Side-chain replacements in a nanobody designed against a DUF59 protein

The starting design was a 122-residue nanobody, modelled against a largely strand-built surface of a DUF59 domain-containing protein from Thermoprotei. All structures and binding effects described here were computed, and none was measured.

Target sequence: MTENRKTGRYRIFNTEIRKILRDATKIYNKYRSPEANAKILRIEDEILIVRFDGSFCETCGINDWIDDFRYQLMNMGINTEIKEIIEVDESSRIAVFRIKSFENN

Starting nanobody sequence: QVQLQESGGGLVQAGGSLRLSCAASGSLSRIFEMGWYRQAPGKEREFVATITSGGSTYYADSVKGRFTISRDNAKNTVYLQMNSLKPEDTAVYYCAVYDILPGSPDGLKTYWGQGTQVTVSS

The two are predicted to dock like this:
């Protein structure tokens, strides 16, 4: 269960938050594929880096497709802020999220 | 084929300052993020600070307000300005570089420096 017995903040971040992040990614991909597919690249402290691939990059709504991931996290109790959206190529973006709080136990 | 050249470590008295540098060269695709980790004897490597290609910075709580990370994108170089140093900051400091791999399912390739020793005496 718990890999590391530390303060409640560290334990929650390493275990519960990571599970929610993976579940949110699966839900996003279930309802947004094939137009957008999300993959978590890196989680470090308050930093969440997610790659988004798909034809959504050919639309005027790129930010909205990525913001849908933020809303999905919020609905699952993880409040985030999008700090950057970086173009990788014509069909890929990397978004940097800052995890601000976790309120859903 | 990727080389990280770290410098700036050394011995300093508590309250002092050091500036670490790490220059990346070689077969890099597109550096997304550069950062610093540290490892004290008998402890696990821990996150210190990181900066993205867009300039967003992030710090471990233990160093906020004392350390400042910056980068020079033209030189592929990351800096860590360390002020108000404490004996608890004594560690080997490692540069980390995250390169984007457009065709890879993993998305990022991580490169590590060999480390530079920082020793803070009382």
């Amino acid at each position: 269960m718990t890999e590391n017995r530390k303060t409640g903040r560290y334990r929650i971040f390493n275990t519960e938050i990571r599970k929610i992040l993976r579940d949110a990614t699966k839900i996003y991909n279930k309802y947004r594929s094939p137009e957008a597919n999300a993959k978590i690249l890196r989680i470090e402290d308050e930093i969440l880096i997610v790659r988004f691939d798909g034809s959504f990059c050919e639309t005027c709504g790129i930010n909205d497709w990525i913001d849908d991931f933020r809303y999905q996290l919020m609905n699952m109790g993880i409040n985030t802020e999008i700090k950057e959206i970086i173009e990788v190529d014509e069909s890929s973006r990397i978004a940097v999220f800052r995890i601000k709080s976790f309120e859903n136990n | 084929q990727v080389q990280l050249q770290e410098s700036g470590g050394g011995l300093v008295q508590a309250g002092g300052s050091l500036r670490l540098s790490c220059a990346a060269s070689g077969s890099l695709s597109r550096i997304f993020e550069m950062g610093w980790y540290r490892q004290a004897p008998g402890k696990e490597r821990e996150f210190v600070a990181t900066i993205t290609s867009g300039g967003s910075t992030y710090y471990a709580d233990s160093v906020k307000g004392r350390f400042t990370i910056s980068r020079d994108n033209a030189k592929n170089t990351v800096y860590l300005q360390m002020n108000s140093l404490k004996p608890e900051d004594t560690a080997v400091y490692y540069c980390a570089v995250y390169d984007i791999l457009p065709g890879s399912p993993d998305g990022l390739k991580t490169y590590w420096g060999q480390g530079t020793q920082v020793t803070v005496s009382s």

Numbering runs sequentially along each chain and follows no antibody scheme. In the nanobody's first binding loop, CDR1, F32 lay against a hydrophobic patch of target I49, I86, I94 and V96, while R30 hydrogen-bonded to the backbone of target E87 and V88. Target R42 formed a salt bridge with binder E33 and hydrogen bonds with framework Y37 and CDR3 Y98. Binder Y37 and F47 also met target E44. In CDR2, T52 and the G54 backbone hydrogen-bonded to target E84, and Y58 rested on target I47 and V96. In CDR3, I100 touched target I94, L108 touched target L41, and the P105 backbone hydrogen-bonded to target K39.

Each variant was built from and compared with the working design, meaning the best one so far, beginning with this starting sequence.

The first variant was E33G+L108M. Put simply, the pair was predicted to make the binder stick far less tightly. No reliable bound arrangement emerged. Glycine removed the carboxylate that had paired with target R42, and methionine put a more flexible chain where leucine had met target L41. Losing the salt bridge was a plausible cause, but the two replacements could not be separated.

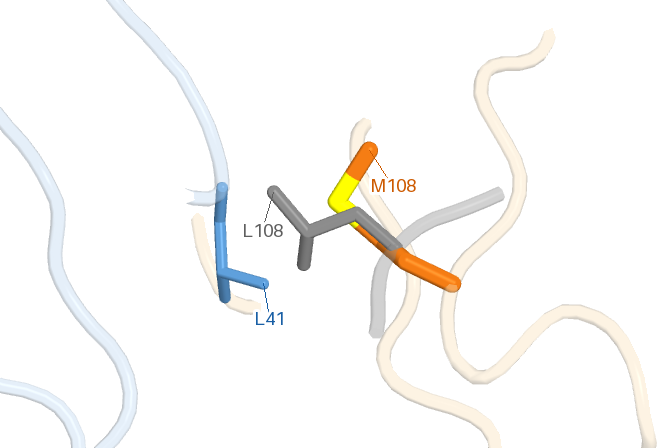
L108M near target L41, laid onto the earlier design's pose, with the old side chain gray, the new one orange and the target blue. The close-ups each come from a single predicted structure, whose polar contacts are dashed; only those that persist from model to model count as bonds in the text.

Following S53F+Y98D, the binder was predicted to bind much more weakly. The model could not place it with confidence. S53 had only grazed target I86, so phenylalanine may have lacked room there. Aspartate offered a charge complementary to target R42, but gave up the reach and the ring with which Y98 had hydrogen-bonded to that arginine and lain against it.

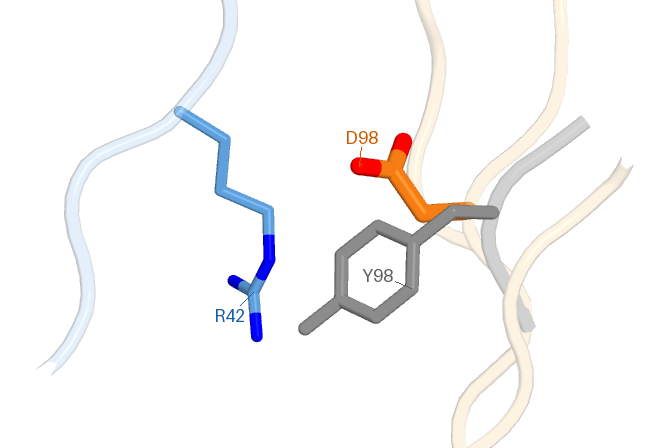
Y98D near target R42, laid onto the earlier design's pose.

The computed outcome of T50M+T52M was no real change in binding. In CDR2, M50 reached target E44 and I47, where threonine had made little contact, while M52 traded a hydrogen bond to target E84 for simple packing. Elsewhere, binder Y98 lost its hydrogen bond to target R42, I100 left target I94, and D61 came near the like-charged target D45. Gains and losses may have cancelled, and the working design stayed as it was.

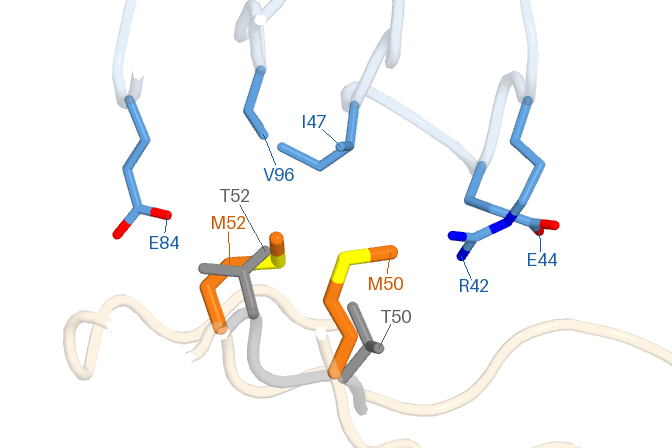
T50M+T52M with target R42, E44, I47, E84 and V96.

With G107D+L108Y, the binder was expected to hold the target far less tightly. Its position became uncertain. G107 had sat at the edge of contact with target L41 and R51, and glycine allows backbone shapes that aspartate adopts less easily. Tyrosine also brought a larger ring to leucine's place beside target L41. Either could have disturbed CDR3.

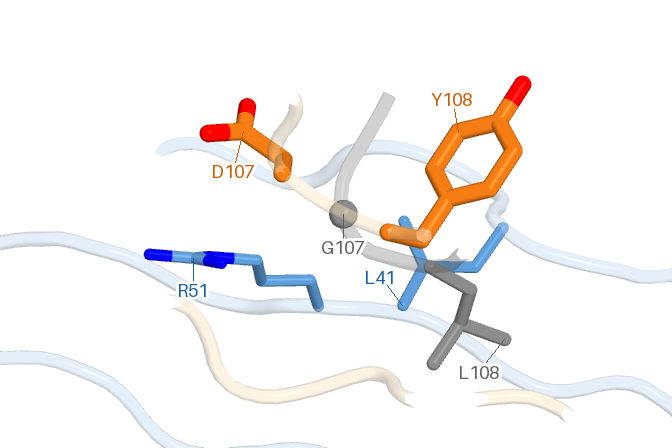
G107D+L108Y near target L41 and R51, laid onto the earlier design's pose.

Following Y58Q+S104W, predicted binding was much weaker. No dependable complex was found. Glutamine replaced the ring covering target I47 and V96 with a flexible polar chain, a poorer match for those hydrocarbon side chains. In CDR3, tryptophan added considerable bulk where S104 had just brushed target R51. Neither could be blamed alone.

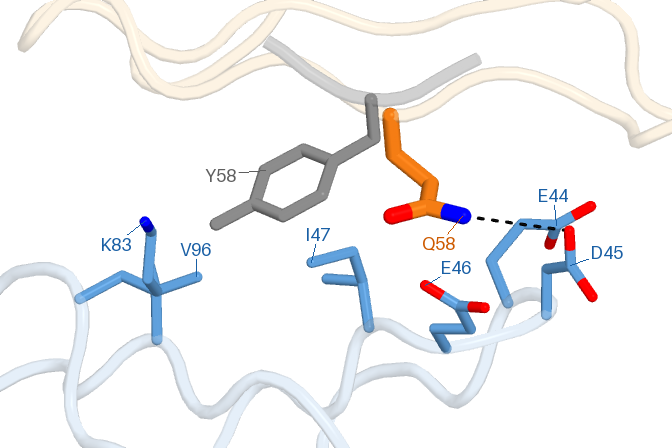
Y58Q with target E44, D45, E46, I47, K83 and V96.

The outcome of P105F+L108T was a large predicted loss of binding. The binder had no well-defined placement. P105 had bonded to target K39 through its backbone, which phenylalanine could in principle also do, though with more bulk and less restraint on the loop. Threonine, shorter and more polar than leucine, probably offered less to target L41.

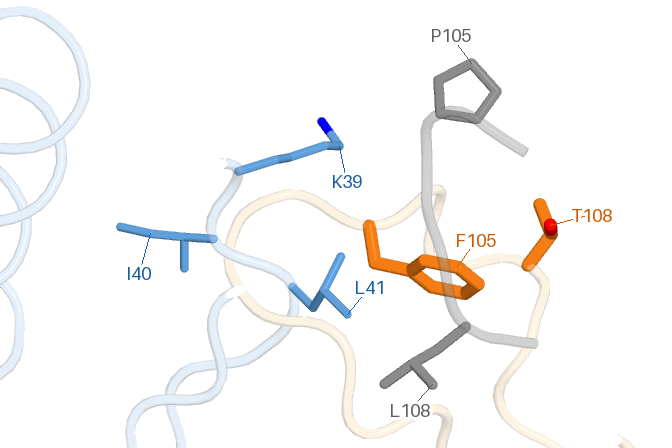
P105F+L108T near target K39, I40 and L41, laid onto the earlier design's pose.

Put simply, F32W+T52S made the modelled binder stick much less tightly. Its docking could not be trusted. Both replacements look conservative, but tryptophan may have been too large for the space F32 filled among target I49, I86, I94 and V96. Serine kept a hydroxyl that might have reached target E84, while dropping threonine's methyl group.

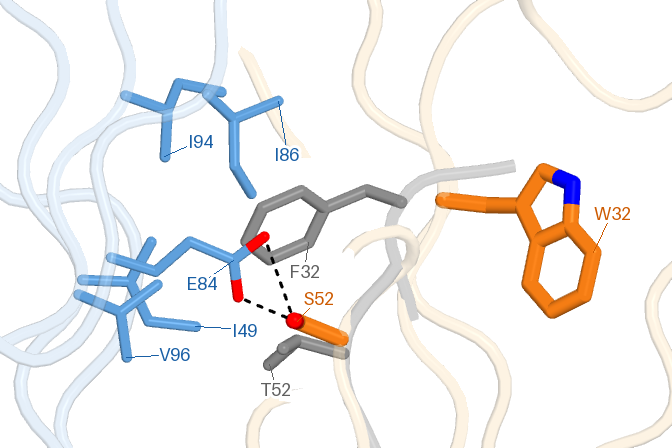
F32W+T52S with target I49, E84, I86, I94 and V96.

Following F32I+P105D, the binder was predicted to bind more strongly. Isoleucine kept only target I94 of phenylalanine's four partners, D105 preserved the backbone hydrogen bond to target K39, and binder T50 settled against target I47. These contacts did not readily explain the gain. A negative charge near the lysine may have helped, although no salt bridge appeared. Both replacements entered the working design.

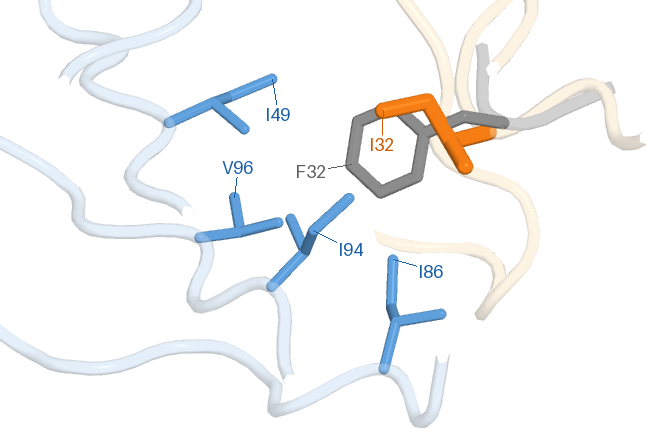
F32I with target I49, I86, I94 and V96.

The computed outcome of I32F+T110E was a gain in binding. The restored phenylalanine again spanned target I49, I86, I94 and V96, while CDR3 position 110 made no steady contact as either residue. Binder Y58 shifted from target E46 toward K83, and the G54 hydrogen bond to target E84 was lost. Fuller coverage of the hydrophobic patch was a reasonable explanation, though E110 could have contributed. This became the working design, differing from the start by P105D+T110E.

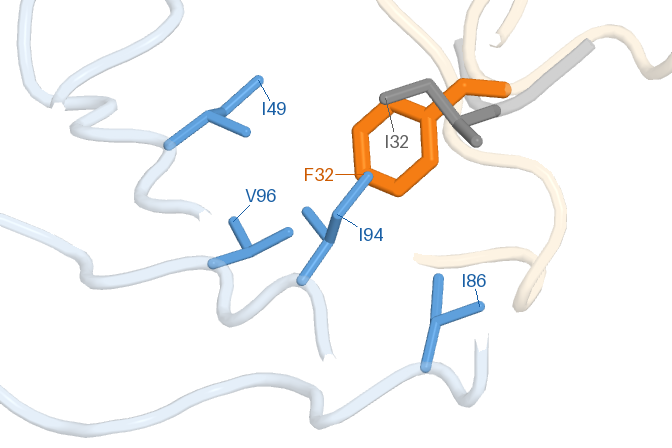
I32F with target I49, I86, I94 and V96.

Y58F on its own was predicted to make the binder stick more tightly. Without its hydroxyl, the ring kept target I47 and V96, left K83, and met E46 and R98. Binder F47 also gained target I47, and binder T52 gained target V96. The hydroxyl had made no steady hydrogen bond to the target, so removing it may have let the ring and its neighbours seat better. F58 was carried forward.

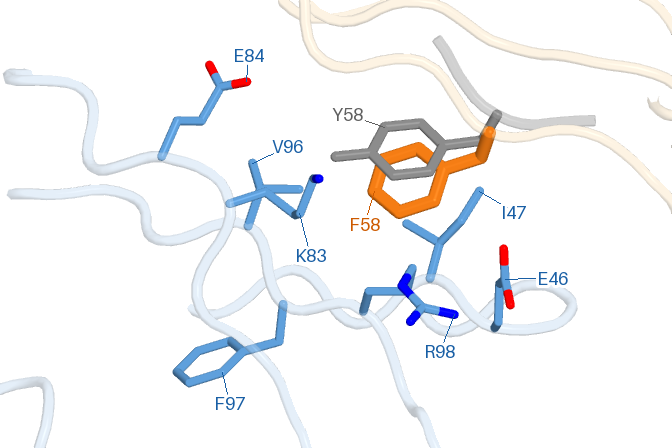
Y58F with target E46, I47, K83, E84, V96, F97 and R98.

Following F32E+F58Y, the binder was expected to bind far more weakly. No convincing complex formed in the model. Restoring Y58 merely recreated the previous working design, which had docked well, so the collapse pointed to F32E. A carboxylate among target I49, I86, I94 and V96 would probably shed water without finding a compensating partner.

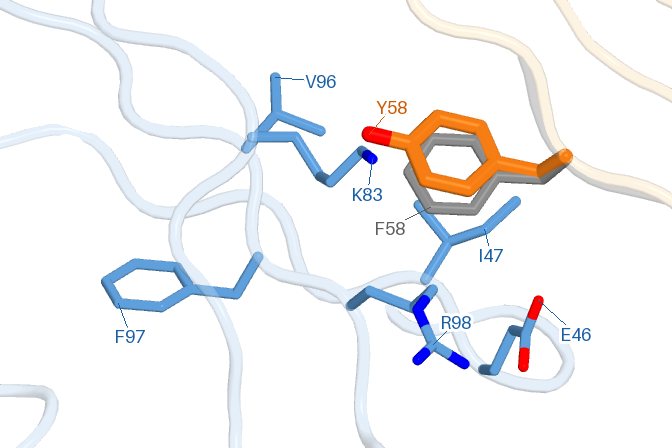
F58Y near target E46, I47, K83, V96, F97 and R98, laid onto the earlier design's pose.

The outcome of S53N was no real change in predicted binding. Asparagine skimmed target E84 and I86, much as serine had skimmed I86. Binder R30 lost its hydrogen bond to the target V88 backbone, and the binder S56 backbone lost one to target E84, with no evident net cost. This peripheral position seemed to accept either small polar residue, and S53 was retained.

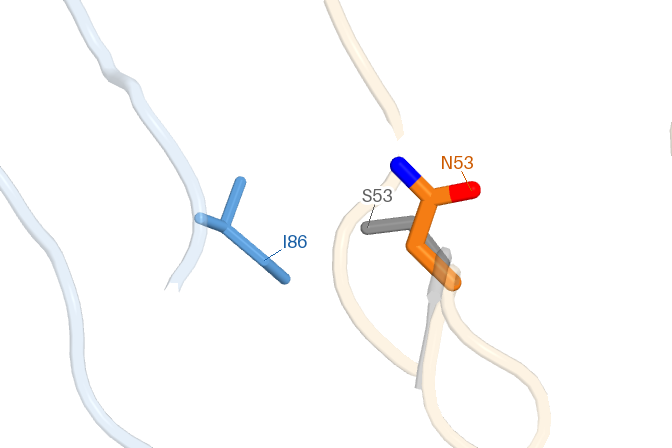
S53N beside target I86.

Put simply, T52Y+F58L left the modelled binder sticking much less tightly. Y52 still touched target V96 but lost the hydrogen bond to target E84. L58 kept target I47 and R98 and gained K83, but gave up E46 and V96. Binder F47 came away from target E44 and D45, and binder K64 approached the like-charged target R98. Since the earlier M52 variant had lost the same hydrogen bond without a net penalty, this wider rearrangement seemed the likelier cause.

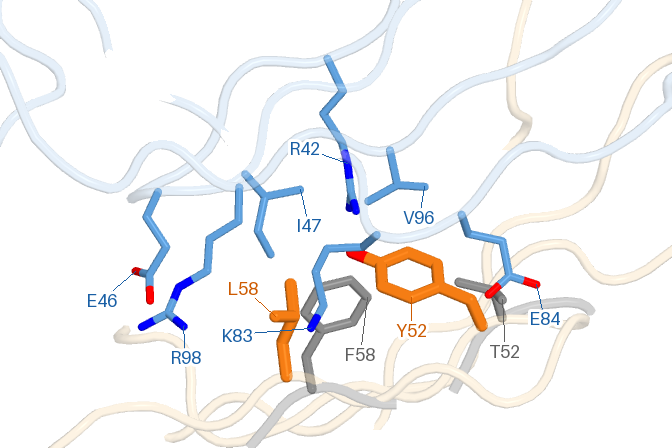
T52Y+F58L with target R42, E46, I47, K83, E84, V96 and R98.

Following Y98I, the binder was predicted to bind more weakly. Isoleucine still lay against target R42 but could not hydrogen-bond to it, and a new salt bridge from binder E110 to that arginine did not make up the difference. Tyrosine probably suited the site by offering both a flat ring and a hydroxyl, and it stayed in the working design.

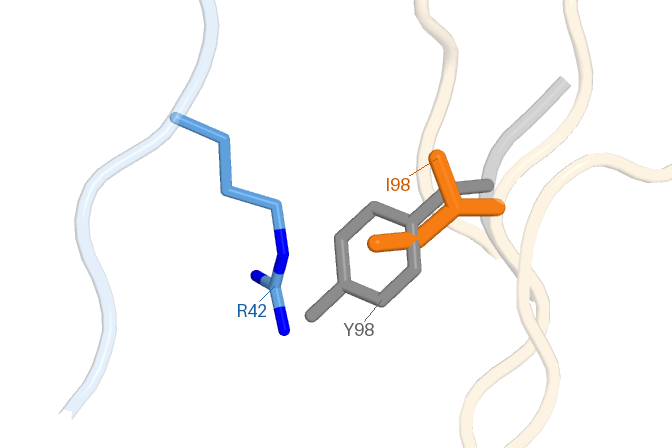
Y98I beside target R42.

The computed outcome of F58N+L108W was a large loss of binding. The binder's placement was unresolved. Asparagine was probably too small and polar to cover target E46, I47, V96 and R98 as the ring had, while tryptophan may have crowded leucine's place against target L41 and R42. Either could have been responsible.

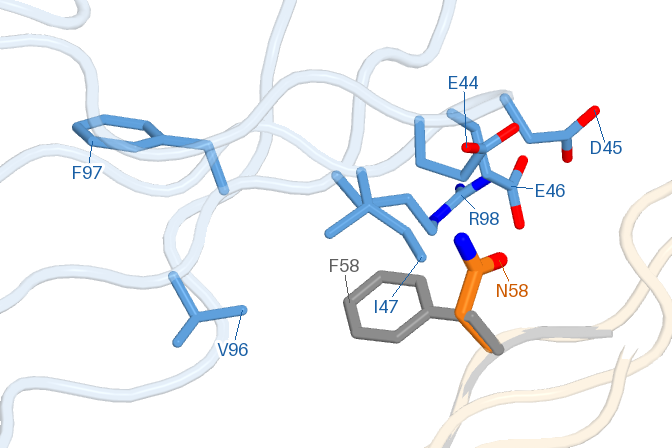
F58N near target E44, D45, E46, I47, V96, F97 and R98, laid onto the earlier design's pose.

With L28I+S29F, the binder was predicted to stick far less tightly. The model settled on no reliable arrangement. Neither CDR1 residue had made steady contact with the target, so direct contacts did not explain the result. The replacements may have reshaped the loop that presents R30, F32 and E33.

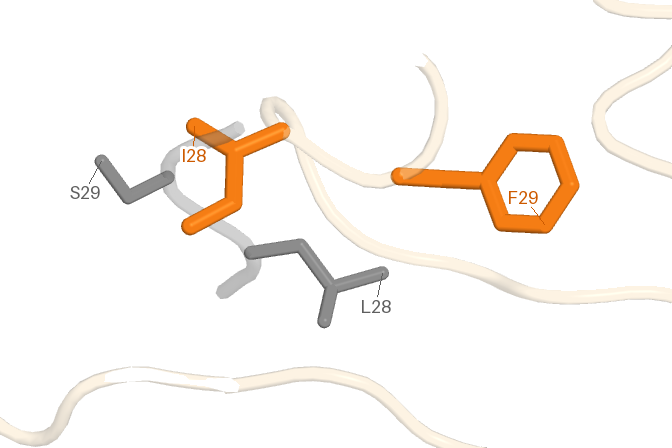
L28I+S29F laid onto the earlier design's pose, with no target residue close enough to be drawn.

Following D106P, the binder was expected to bind about as strongly as before. D106 had only brushed target K39 and L41. Proline leaned against target R51 and took over the backbone hydrogen bond to K39, while binder D105 switched to a salt bridge with that lysine. CDR3 apparently had two comparable ways to engage K39, and D106 was kept.

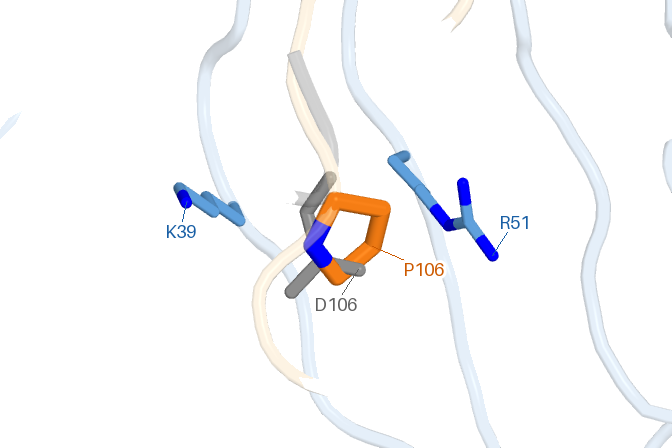
D106P with target K39 and R51.

The outcome of E33D was a large predicted loss of binding. No trustworthy bound arrangement remained. Glutamate had both lain against target R42 and formed a salt bridge with it. Aspartate carries the same charge on a chain one carbon shorter, so this single replacement suggested that reach and geometry mattered as well as charge.

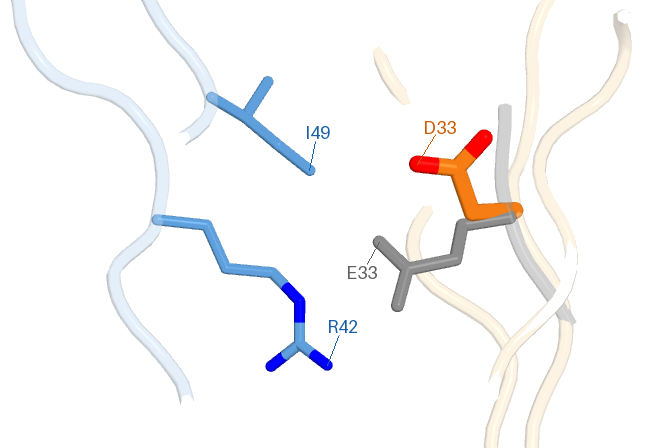
E33D near target R42 and I49, laid onto the earlier design's pose.

The best design overall was therefore the starting nanobody with Y58F+P105D+T110E. It was predicted to bind far better than the start, with a confidently modelled interface. Only Y58F had been shown to help in isolation.

Final nanobody sequence: QVQLQESGGGLVQAGGSLRLSCAASGSLSRIFEMGWYRQAPGKEREFVATITSGGSTFYADSVKGRFTISRDNAKNTVYLQMNSLKPEDTAVYYCAVYDILPGSDDGLKEYWGQGTQVTVSS

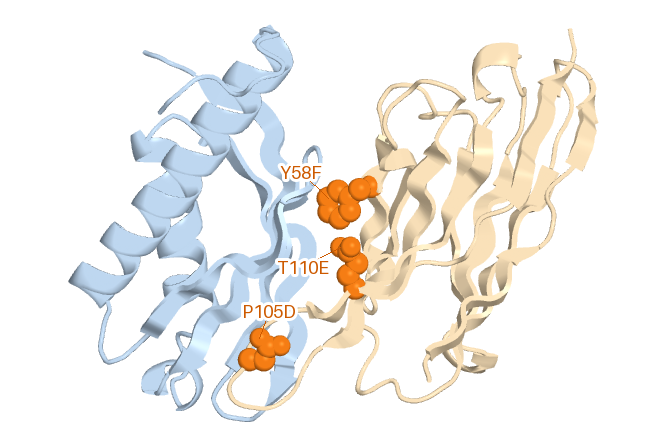
The whole final complex, with the target pale blue, the binder pale orange and the side chains that differ from the start as orange spheres.

For this target, the predictions favor two hydrophobic contacts flanking a well-surrounded polar one. Phenylalanine at binder position 32 covered target I49, I86, I94 and V96, and although isoleucine was workable there, a negative charge should be avoided. Phenylalanine at 58 suited the surface around target I47 and V96 better than tyrosine did, and variants with smaller residues there fared badly, though always alongside another replacement. Target R42 favored a full-length glutamate at binder position 33 and tyrosine at 98, with binder Y37 supplying a further hydrogen bond.

Around these, the best design kept small polar CDR2 residues facing target E84, R30 against the target backbone, D105 near target K39 and leucine at 108 against target L41. Every variant that replaced L108 was predicted to be much worse, but none changed it alone. Binder positions 53 and 106 each tolerated a replacement without gain. The predictions argue against shortening E33 or removing the Y98 ring and hydroxyl, and they suggest caution with new bulky aromatics in the loops, even at positions that do not touch the target.